# Side-chain changes in a nanobody against a Xanthomonas DUF3471 protein

The target was the DUF3471 domain-containing protein from Xanthomonas campestris pv. translucens.

Target sequence: MRRIYSDVHGAAAYVAPATQLTLAADILTGYAGTYLGKKVGDIRVAVEGDHLKLTAGALVATLRAESQTRFFAEERDLRFVFAQATHASVRQLSVYESGAIVETATAR

Starting nanobody, numbered sequentially along the chain: EVQLVESGGGLVQAGGFLRLSCELRGSTSSFDAMAWFRQAPGKEREFVAGMSYKTEYAEFVKGRFTISRDNAKSTVYLQMSSLKPEDTAIYFCARNLRLFRDLYSGDYDYWGRGTQVTVSS

Here is the predicted structure of the unmutated complex.
């Protein structure tokens, strides 16, 4: 993974991880659905080929697995972690930006 | 490599309108945090409007200006109406890779060269 830093305006390009896991289709399907985010509102997650696609308003992200529950976005430094809630099989989605949690969402 | 290209500035009479454009080039990302700032002679650069997961406006321009985007053209707009001589400034487009940062701060990772807006009495 290679990064080029520009010092004139301080911008650094995002380069996605080079390595991903290929998860079974039924695992990906288990994460698909609609989530309600505290900041962004409705989040739709869909299976697209061998990965997930996430949309939230104008935000569109291609999600590829780092683990059974953790995904990176191809487009920007976001991580998406799917978890089951302890009650009523409610699923949660946590979003991290550069290592800090920035959004939480609950499956509808 | 990211490039920001502003256009749409010019001379306009008070009460008029302009639409500023900022084309985002050289990035594969279609959704960045984008903002407009302005700087009048002898004054500090100040926030005008910004757009990320939410849209925010500076109090002094709320209701007169609208920020919008066209992702197919990778372009962000500032529609300016009811222009006043006090709106005279160089308007800068700015972009941040981080979507969840405070839009008001000047902590943007890339800035355009600016476009002049002059509002005459």
């Amino acid at each position: 993974m290679r990064r080029i830093y520009s010092d004139v305006h301080g911008a650094a390009a995002y380069v996605a991880p080079a390595t991903q896991l290929t998860l079974a289709a039924d695992i990906l399907t288990g994460y698909a659905g609609t989530y309600l985010g505290k900041k962004v509102g409705d989040i739709r997650v869909a299976v697209e080929g061998d990965h997930l696609k996430l949309t939230a308003g104008a935000l569109v992200a291609t999600l590829r697995a780092e683990s059974q529950t953790r995904f990176f976005a191809e487009e920007r430094d976001l991580r998406f972690v799917f978890a089951q809630a302890t009650h009523a099989s409610v699923r949660q989605l946590s979003v991290y930006e550069s290592g800090a949690i920035v959004e939480t969402a609950t499956a509808r | 490599e990211v490039q920001l290209v502003e256009s749409g500035g010019g001379l306009v009479q008070a009460g008029g309108f302009l639409r500023l454009s900022c084309e985002l080039r050289g990035s594969t990302s279609s959704f960045d945090a984008m903002a407009w700032f302005r700087q009048a002679p002898g004054k500090e650069r100040e926030f005008v409007a910004g757009m990320s997961y939410k849209t925010e406006y500076a109090e002094f321009v709320k209701g007169r200006f609208t920020i919008s985007r066209d992702n197919a053209k990778s372009t962000v707009y500032l529609q300016m109406s009811s222009l006043k001589p006090e709106d005279t400034a160089i308007y800068f487009c700015a972009r941040n890779l981080r979507l969840f940062r405070d839009l008001y701060s000047g902590d943007y990772d890339y800035w355009g060269r600016g476009t002049q807006v002059t509002v005459s009495s």

Every structure and effect described here comes from a computed prediction of the interface, not from measurement.

## L99Y

The first candidate, L99Y in CDR3, ranked higher than the starting design and became the reference, the design on which further changes were made. The leucine had rested against target R76. Tyrosine lay against target L59 instead and kept the backbone hydrogen bond to target E97.

The binder also shifted, bringing its F100 against target L78 and E103 and its R69 against target A58, while its Y53 left target V40. The larger ring probably suited the hydrophobic surface around L59, though the gain may have come partly from this wider reseating.

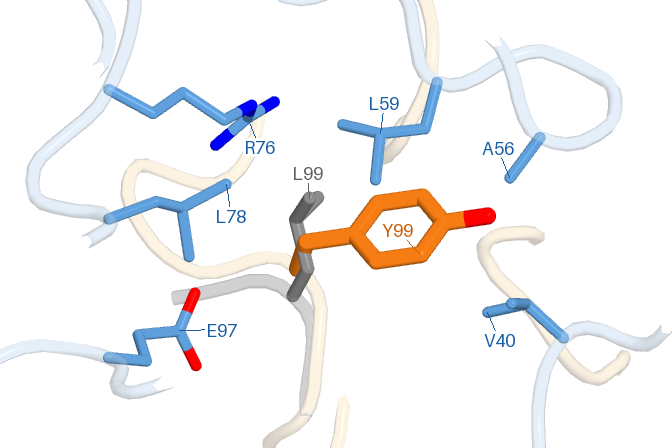
L99Y, with the old side chain in gray, the new one in orange, and target residues including L59, R76 and E97 in blue. Each close-up shows one of several predicted models, with close polar atoms joined by dashes; some don't hold up in repeat predictions, and the text doesn't count them.

## S30N

In CDR1, S30N ranked lower than the reference and was dropped. Serine had only grazed target E75 and R76, and asparagine was just as loosely placed, beside target V60 and R76. The binder moved, perhaps to accommodate the larger amide, but such faint contacts explain little.

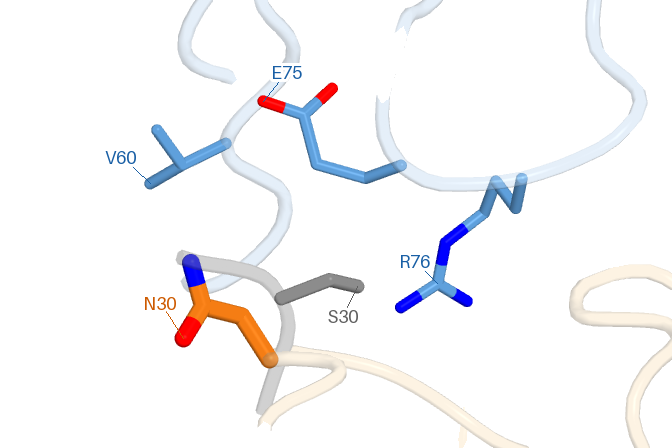
S30N beside target V60, E75 and R76.

## T28I

The nearby CDR1 change T28I ranked far lower. Threonine had made no consistent contact with the target, yet with isoleucine the binder could not be placed reliably. No lost contact accounts for this, although the threonine hydroxyl may have helped to shape the loop.

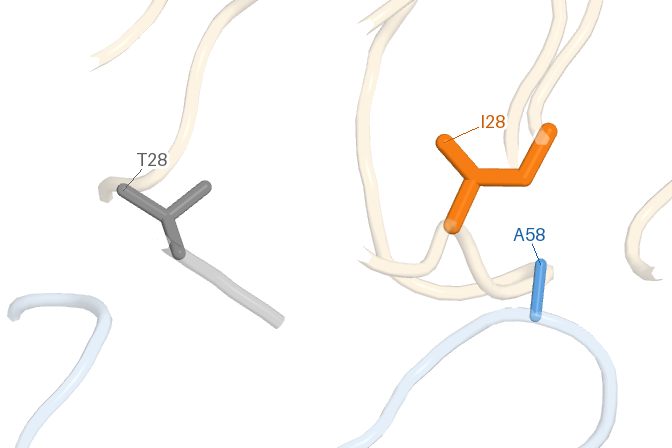
T28I overlaid on the earlier design's pose, with target A58.

## R98K

Although it preserved the positive charge, R98K in CDR3 ranked far lower. Lysine lay against target E97 as arginine had, but the binder shifted and its R69 came away from target A58. Charge alone therefore seemed insufficient. The flat guanidinium group offers more reach and more hydrogen-bond donors than an amine, which may have mattered for seating the loop.

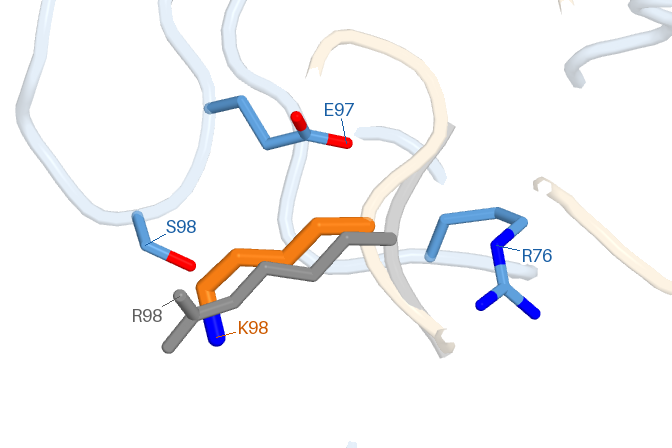
R98K with target R76, E97 and S98.

## R101G

R101G, further along CDR3, ranked far higher, and L99Y/R101G became the reference. Neither arginine nor glycine did more than brush target E97, and the new contacts appeared elsewhere. Binder Y53 regained target V40, and binder Y99 now lay against target R76 as well as L59.

The benefit was probably indirect. Removing a long side chain that contributed little, or allowing backbone angles that favor glycine, could have let the neighboring residues settle more closely.

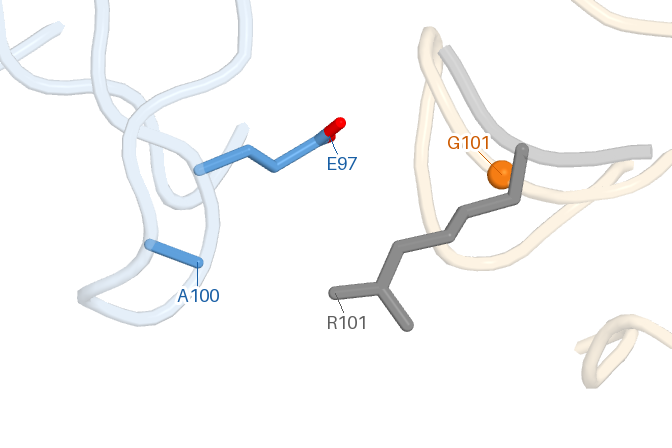
R101G near target E97 and A100.

## F100D

The candidate carrying F100D in CDR3 ranked far below the new reference. Phenylalanine had been lodged among target K39, V40, L78, E97, V102 and E103, with its backbone hydrogen-bonded to E97. Aspartate gave no dependable binding pose. It presumably left the valine and leucine surfaces uncovered while bringing a negative charge close to the target's glutamates.

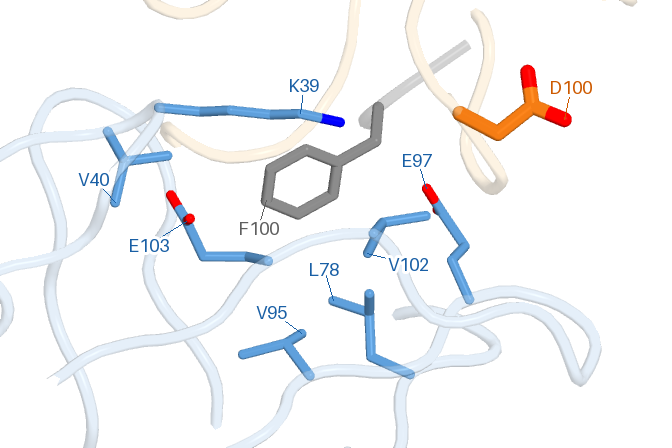
F100D superposed on the earlier pose, among target residues including V40, L78, E97 and V102.

## Y53V

In CDR2, Y53V ranked far lower. The tyrosine had covered target K39 and V40, and with valine the arrangement of the complex became uncertain. An aromatic ring can lie along the aliphatic part of a lysine and reach the adjacent valine too. The short, branched replacement was hydrophobic but probably could not span that surface.

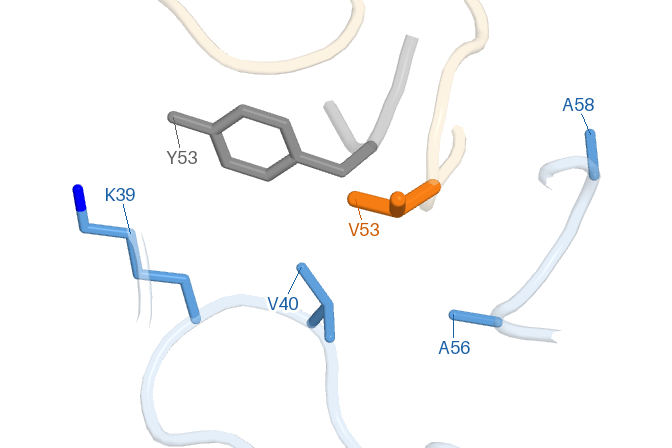
Y53V with target K39, V40, A56 and A58.

## D109N

D109N, near the end of CDR3, ranked about level with the reference, so aspartate stayed. It had skimmed target G10 and A11, and asparagine made similarly light contact with target A11, A12 and A13. The pose shifted and binder F100 lost its packing against target E97, at no evident net cost. This glycine- and alanine-rich target loop offered no charged side chain, consistent with its apparent indifference to acid or amide.

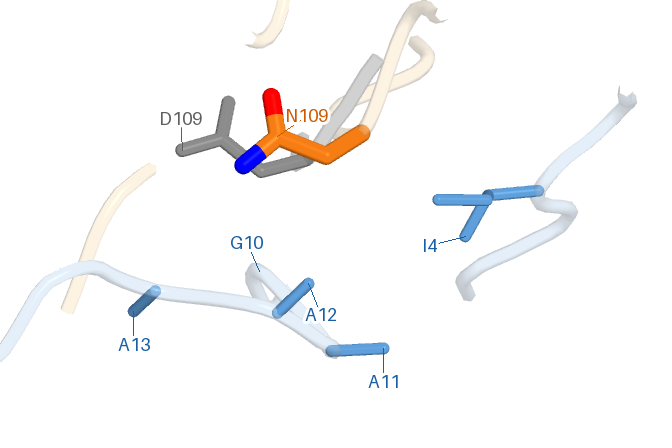
D109N beside target I4 and the stretch from G10 to A13.

## R95M

At the base of CDR3, R95M ranked far lower. Binder R95 had sat close to target R76, a pairing of like charges that looked unfavorable. Yet neutral methionine left the binder without a well-defined position on the target. The arginine may have had a structural role within the nanobody that outweighed any repulsion, but the interface contacts did not reveal one.

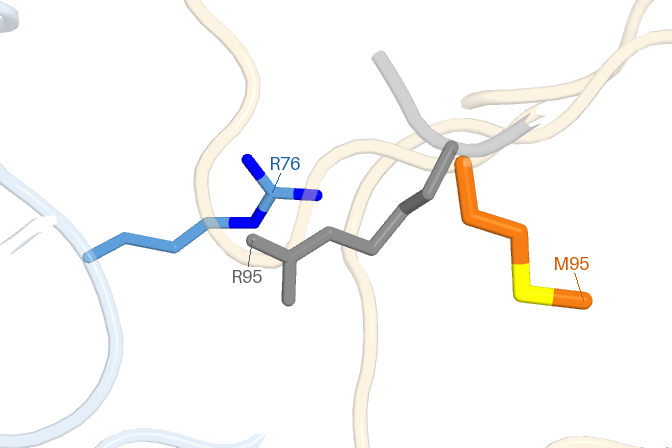
R95M laid onto the earlier pose, near target R76.

## D32Y

With D32Y in CDR1, the candidate ranked far lower. Aspartate had formed a salt bridge with target R76 and packed against both that residue and target A58. Tyrosine still touched R76 but gave up the salt bridge and the A58 contact, and binder Y99 lost its own hold on R76. A bulky neutral ring seemed a poor substitute for a compact counter-charge.

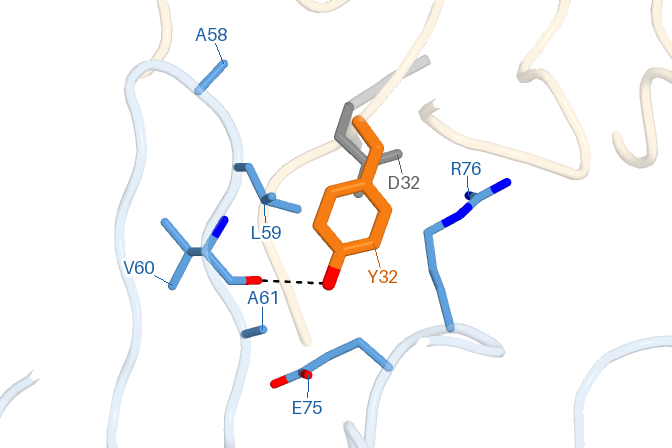
D32Y with target residues including A58, L59, E75 and R76.

## F100Y

F100Y added only a hydroxyl to the CDR3 ring, and it ranked far lower. Whereas phenylalanine had nestled against target V40, L78 and V102, the tyrosine variant could not be positioned with confidence. The site may have lacked either room for the hydroxyl or a partner to repay its loss of water. Together with F100D, this suggested a preference for a wholly nonpolar ring.

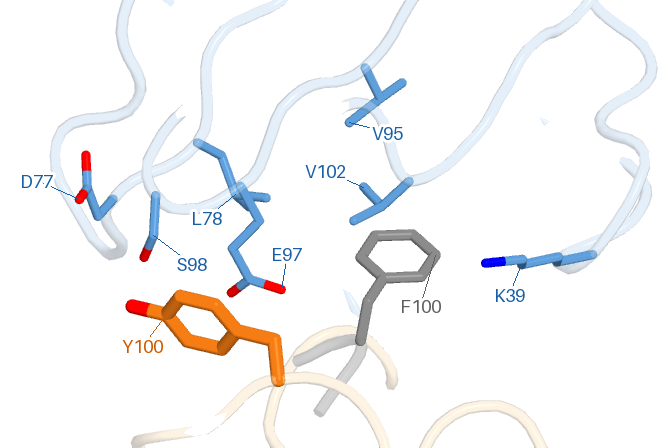
F100Y overlaid on the earlier pose, with target residues including K39, L78, V95 and V102.

## Y99N

Changing the CDR3 tyrosine through Y99N ranked far below keeping it. Asparagine retained the backbone bond to target E97 and the packing on target R76, and even added a hydrogen bond to R76, but it lost target L59. As the binder shifted, its D32 stopped packing against target A58 and R76, and its Y53 left target V40. The new polar contact apparently could not make up for the ring.

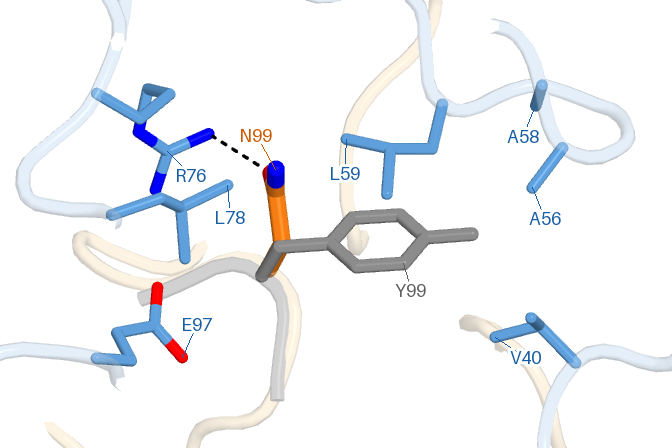
Y99N among target residues including A58, L59, R76 and E97.

## D32S

D32S in CDR1 ranked lower, though the drop was smaller than for D32Y. Serine replaced the salt bridge to target R76 with a hydrogen bond and lost the aspartate's packing, while binder N71 picked up a contact with target A58. A small polar group thus seemed to preserve part of the interaction, with the carboxylate still the preferred partner for the arginine.

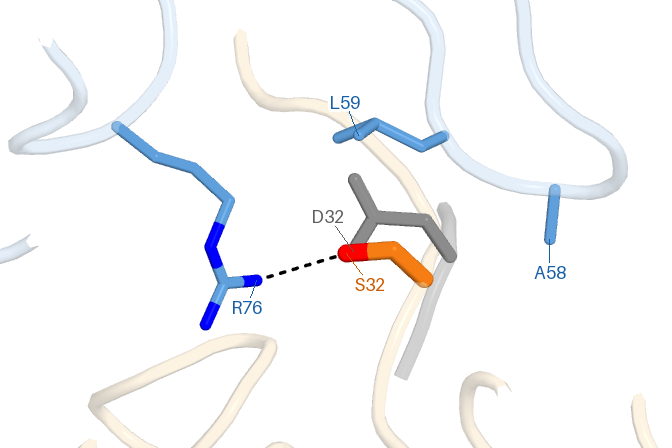
D32S with target A58, L59 and R76.

## Y53K

The CDR2 change Y53K ranked far lower. In place of a ring lying on target K39 and V40, it supplied a flexible, positively charged chain, and no convincing pose emerged. Repulsion from K39 may have contributed. Since neutral valine had also fared badly, however, loss of the aromatic surface was the simpler shared explanation.

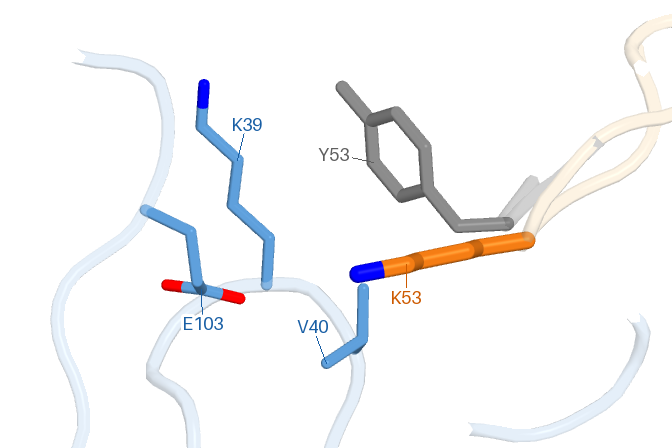
Y53K superposed on the earlier pose, beside target K39, V40 and E103.

## S30G

S30G, which removed a CDR1 side chain, ranked far lower. The position's glancing contacts moved from target E75 and R76 to target A58 and V60. In the altered pose, binder D32 lost its packing on target A58 and R76, and binder R98 lost a hydrogen bond to target S98. Both a larger and a smaller residue had now displaced the binder, suggesting that serine helped hold CDR1 in shape.

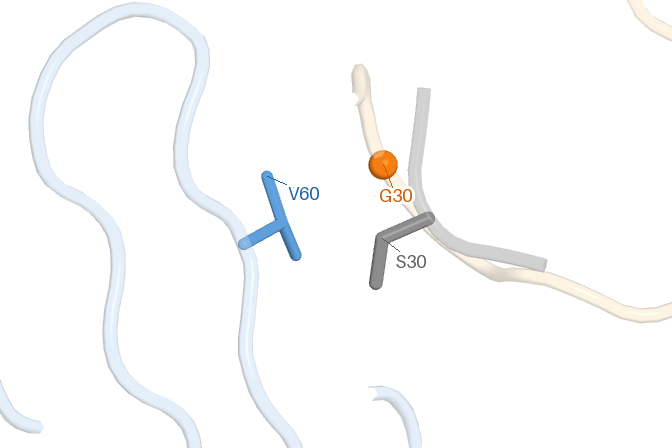
S30G near target V60, with the old binder laid onto the new pose.

## Y99V

The Y99V candidate ranked far lower than the reference. Valine kept this CDR3 position against target R76 and preserved the backbone bond to target E97, but it did not reach target L59. The binder shifted, its D32 lost packing on target A58 and R76, and its N96 lost a backbone hydrogen bond to R76. As with asparagine, a short side chain seemed unable to support the surrounding contacts.

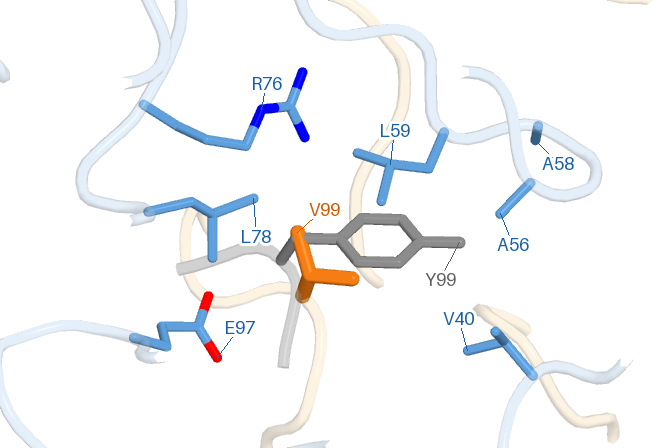
Y99V with target residues including A58, L59, R76 and E97.

## Y99F

Removing just the hydroxyl from this CDR3 residue, Y99F, ranked lower, by less than Y99N or Y99V had. Phenylalanine kept the contacts with target L59 and R76 and the backbone bond to target E97, although the pose shifted and binder D32 no longer packed against R76. The ring appeared to supply much of the tyrosine's value. The hydroxyl seemed to add something too, but no specific bond explained it.

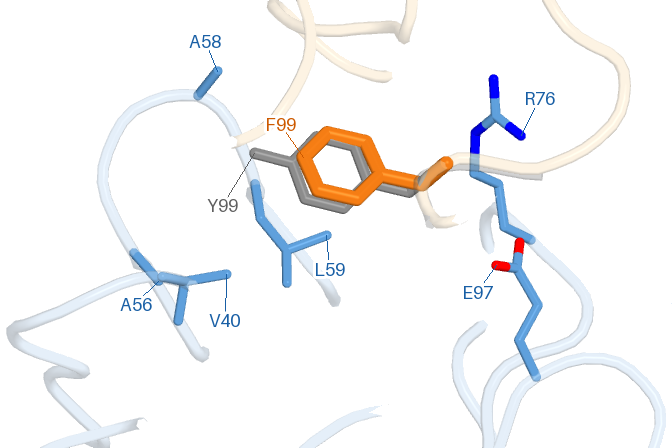
Y99F beside target residues including L59, R76 and E97.

## R95L

R95L, at the base of CDR3, ranked far lower. Leucine removed the like-charge pairing with target R76 but made no lasting target contact itself. The binder moved, losing the packing of its D32 on target A58 and R76 and the backbone bond from its N96 to R76. Taken with R95M, this suggested that the arginine helped organize the loops around R76 in a way these hydrophobic residues could not.

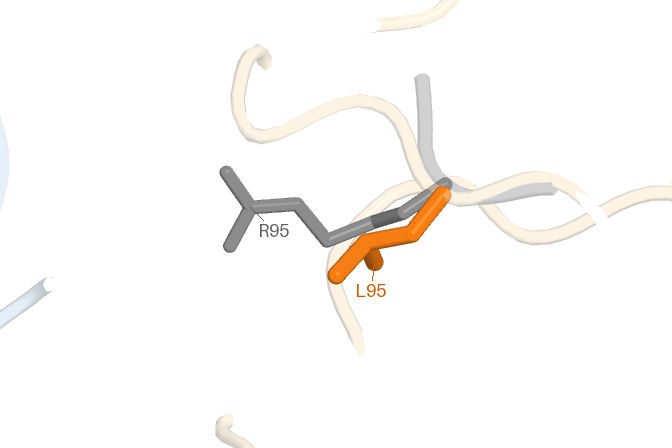
R95L with the old binder laid onto the new pose and no target residue close enough to draw.

## L99Y/R101G and what the target wants

The best design was L99Y/R101G. It ranked far higher than the starting nanobody, and its predicted interface was moderately confident.

Final sequence: EVQLVESGGGLVQAGGFLRLSCELRGSTSSFDAMAWFRQAPGKEREFVAGMSYKTEYAEFVKGRFTISRDNAKSTVYLQMSSLKPEDTAIYFCARNLRYFGDLYSGDYDYWGRGTQVTVSS

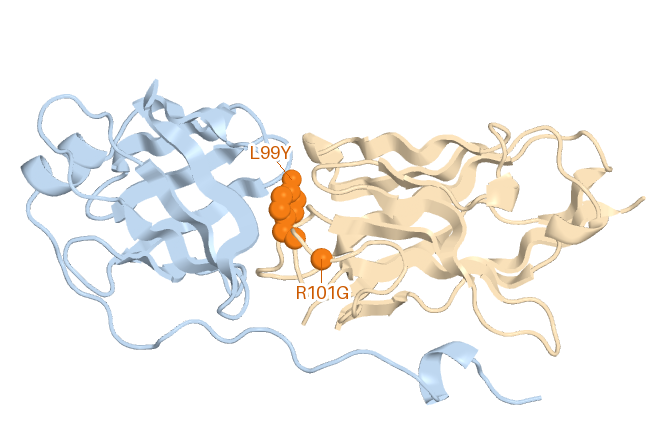
The whole final complex, with the target in pale blue, the binder in pale orange and the L99Y/R101G changes as orange spheres.

The predictions favored a binder that surrounded target R76 and covered the nearby hydrophobic surface with aromatic rings. R76 took a salt bridge from binder D32 and backbone hydrogen bonds from binder N96 and L97, while target E97 bonded to the backbone of binder residues 99 and 100. Among the side chains tried, the preferred ones were tyrosine at 99 across target L59 and R76, phenylalanine at 100 against target V40, L78 and V102, and tyrosine at 53 over target K39 and V40. Arginine was favored at 98, beside target E97 and S98. The binder's framework residues F92 and W111 also met target I4 and Y5, respectively, but were never varied.

Binder positions with little direct contact mattered as well: the predictions favored glycine over arginine at 101, and keeping T28, S30 and R95. They disfavored shrinking the aromatic residues, adding polarity at 100, removing the acid at 32, substituting lysine at 98, and relieving the apparent charge clash at 95 with a hydrophobic side chain.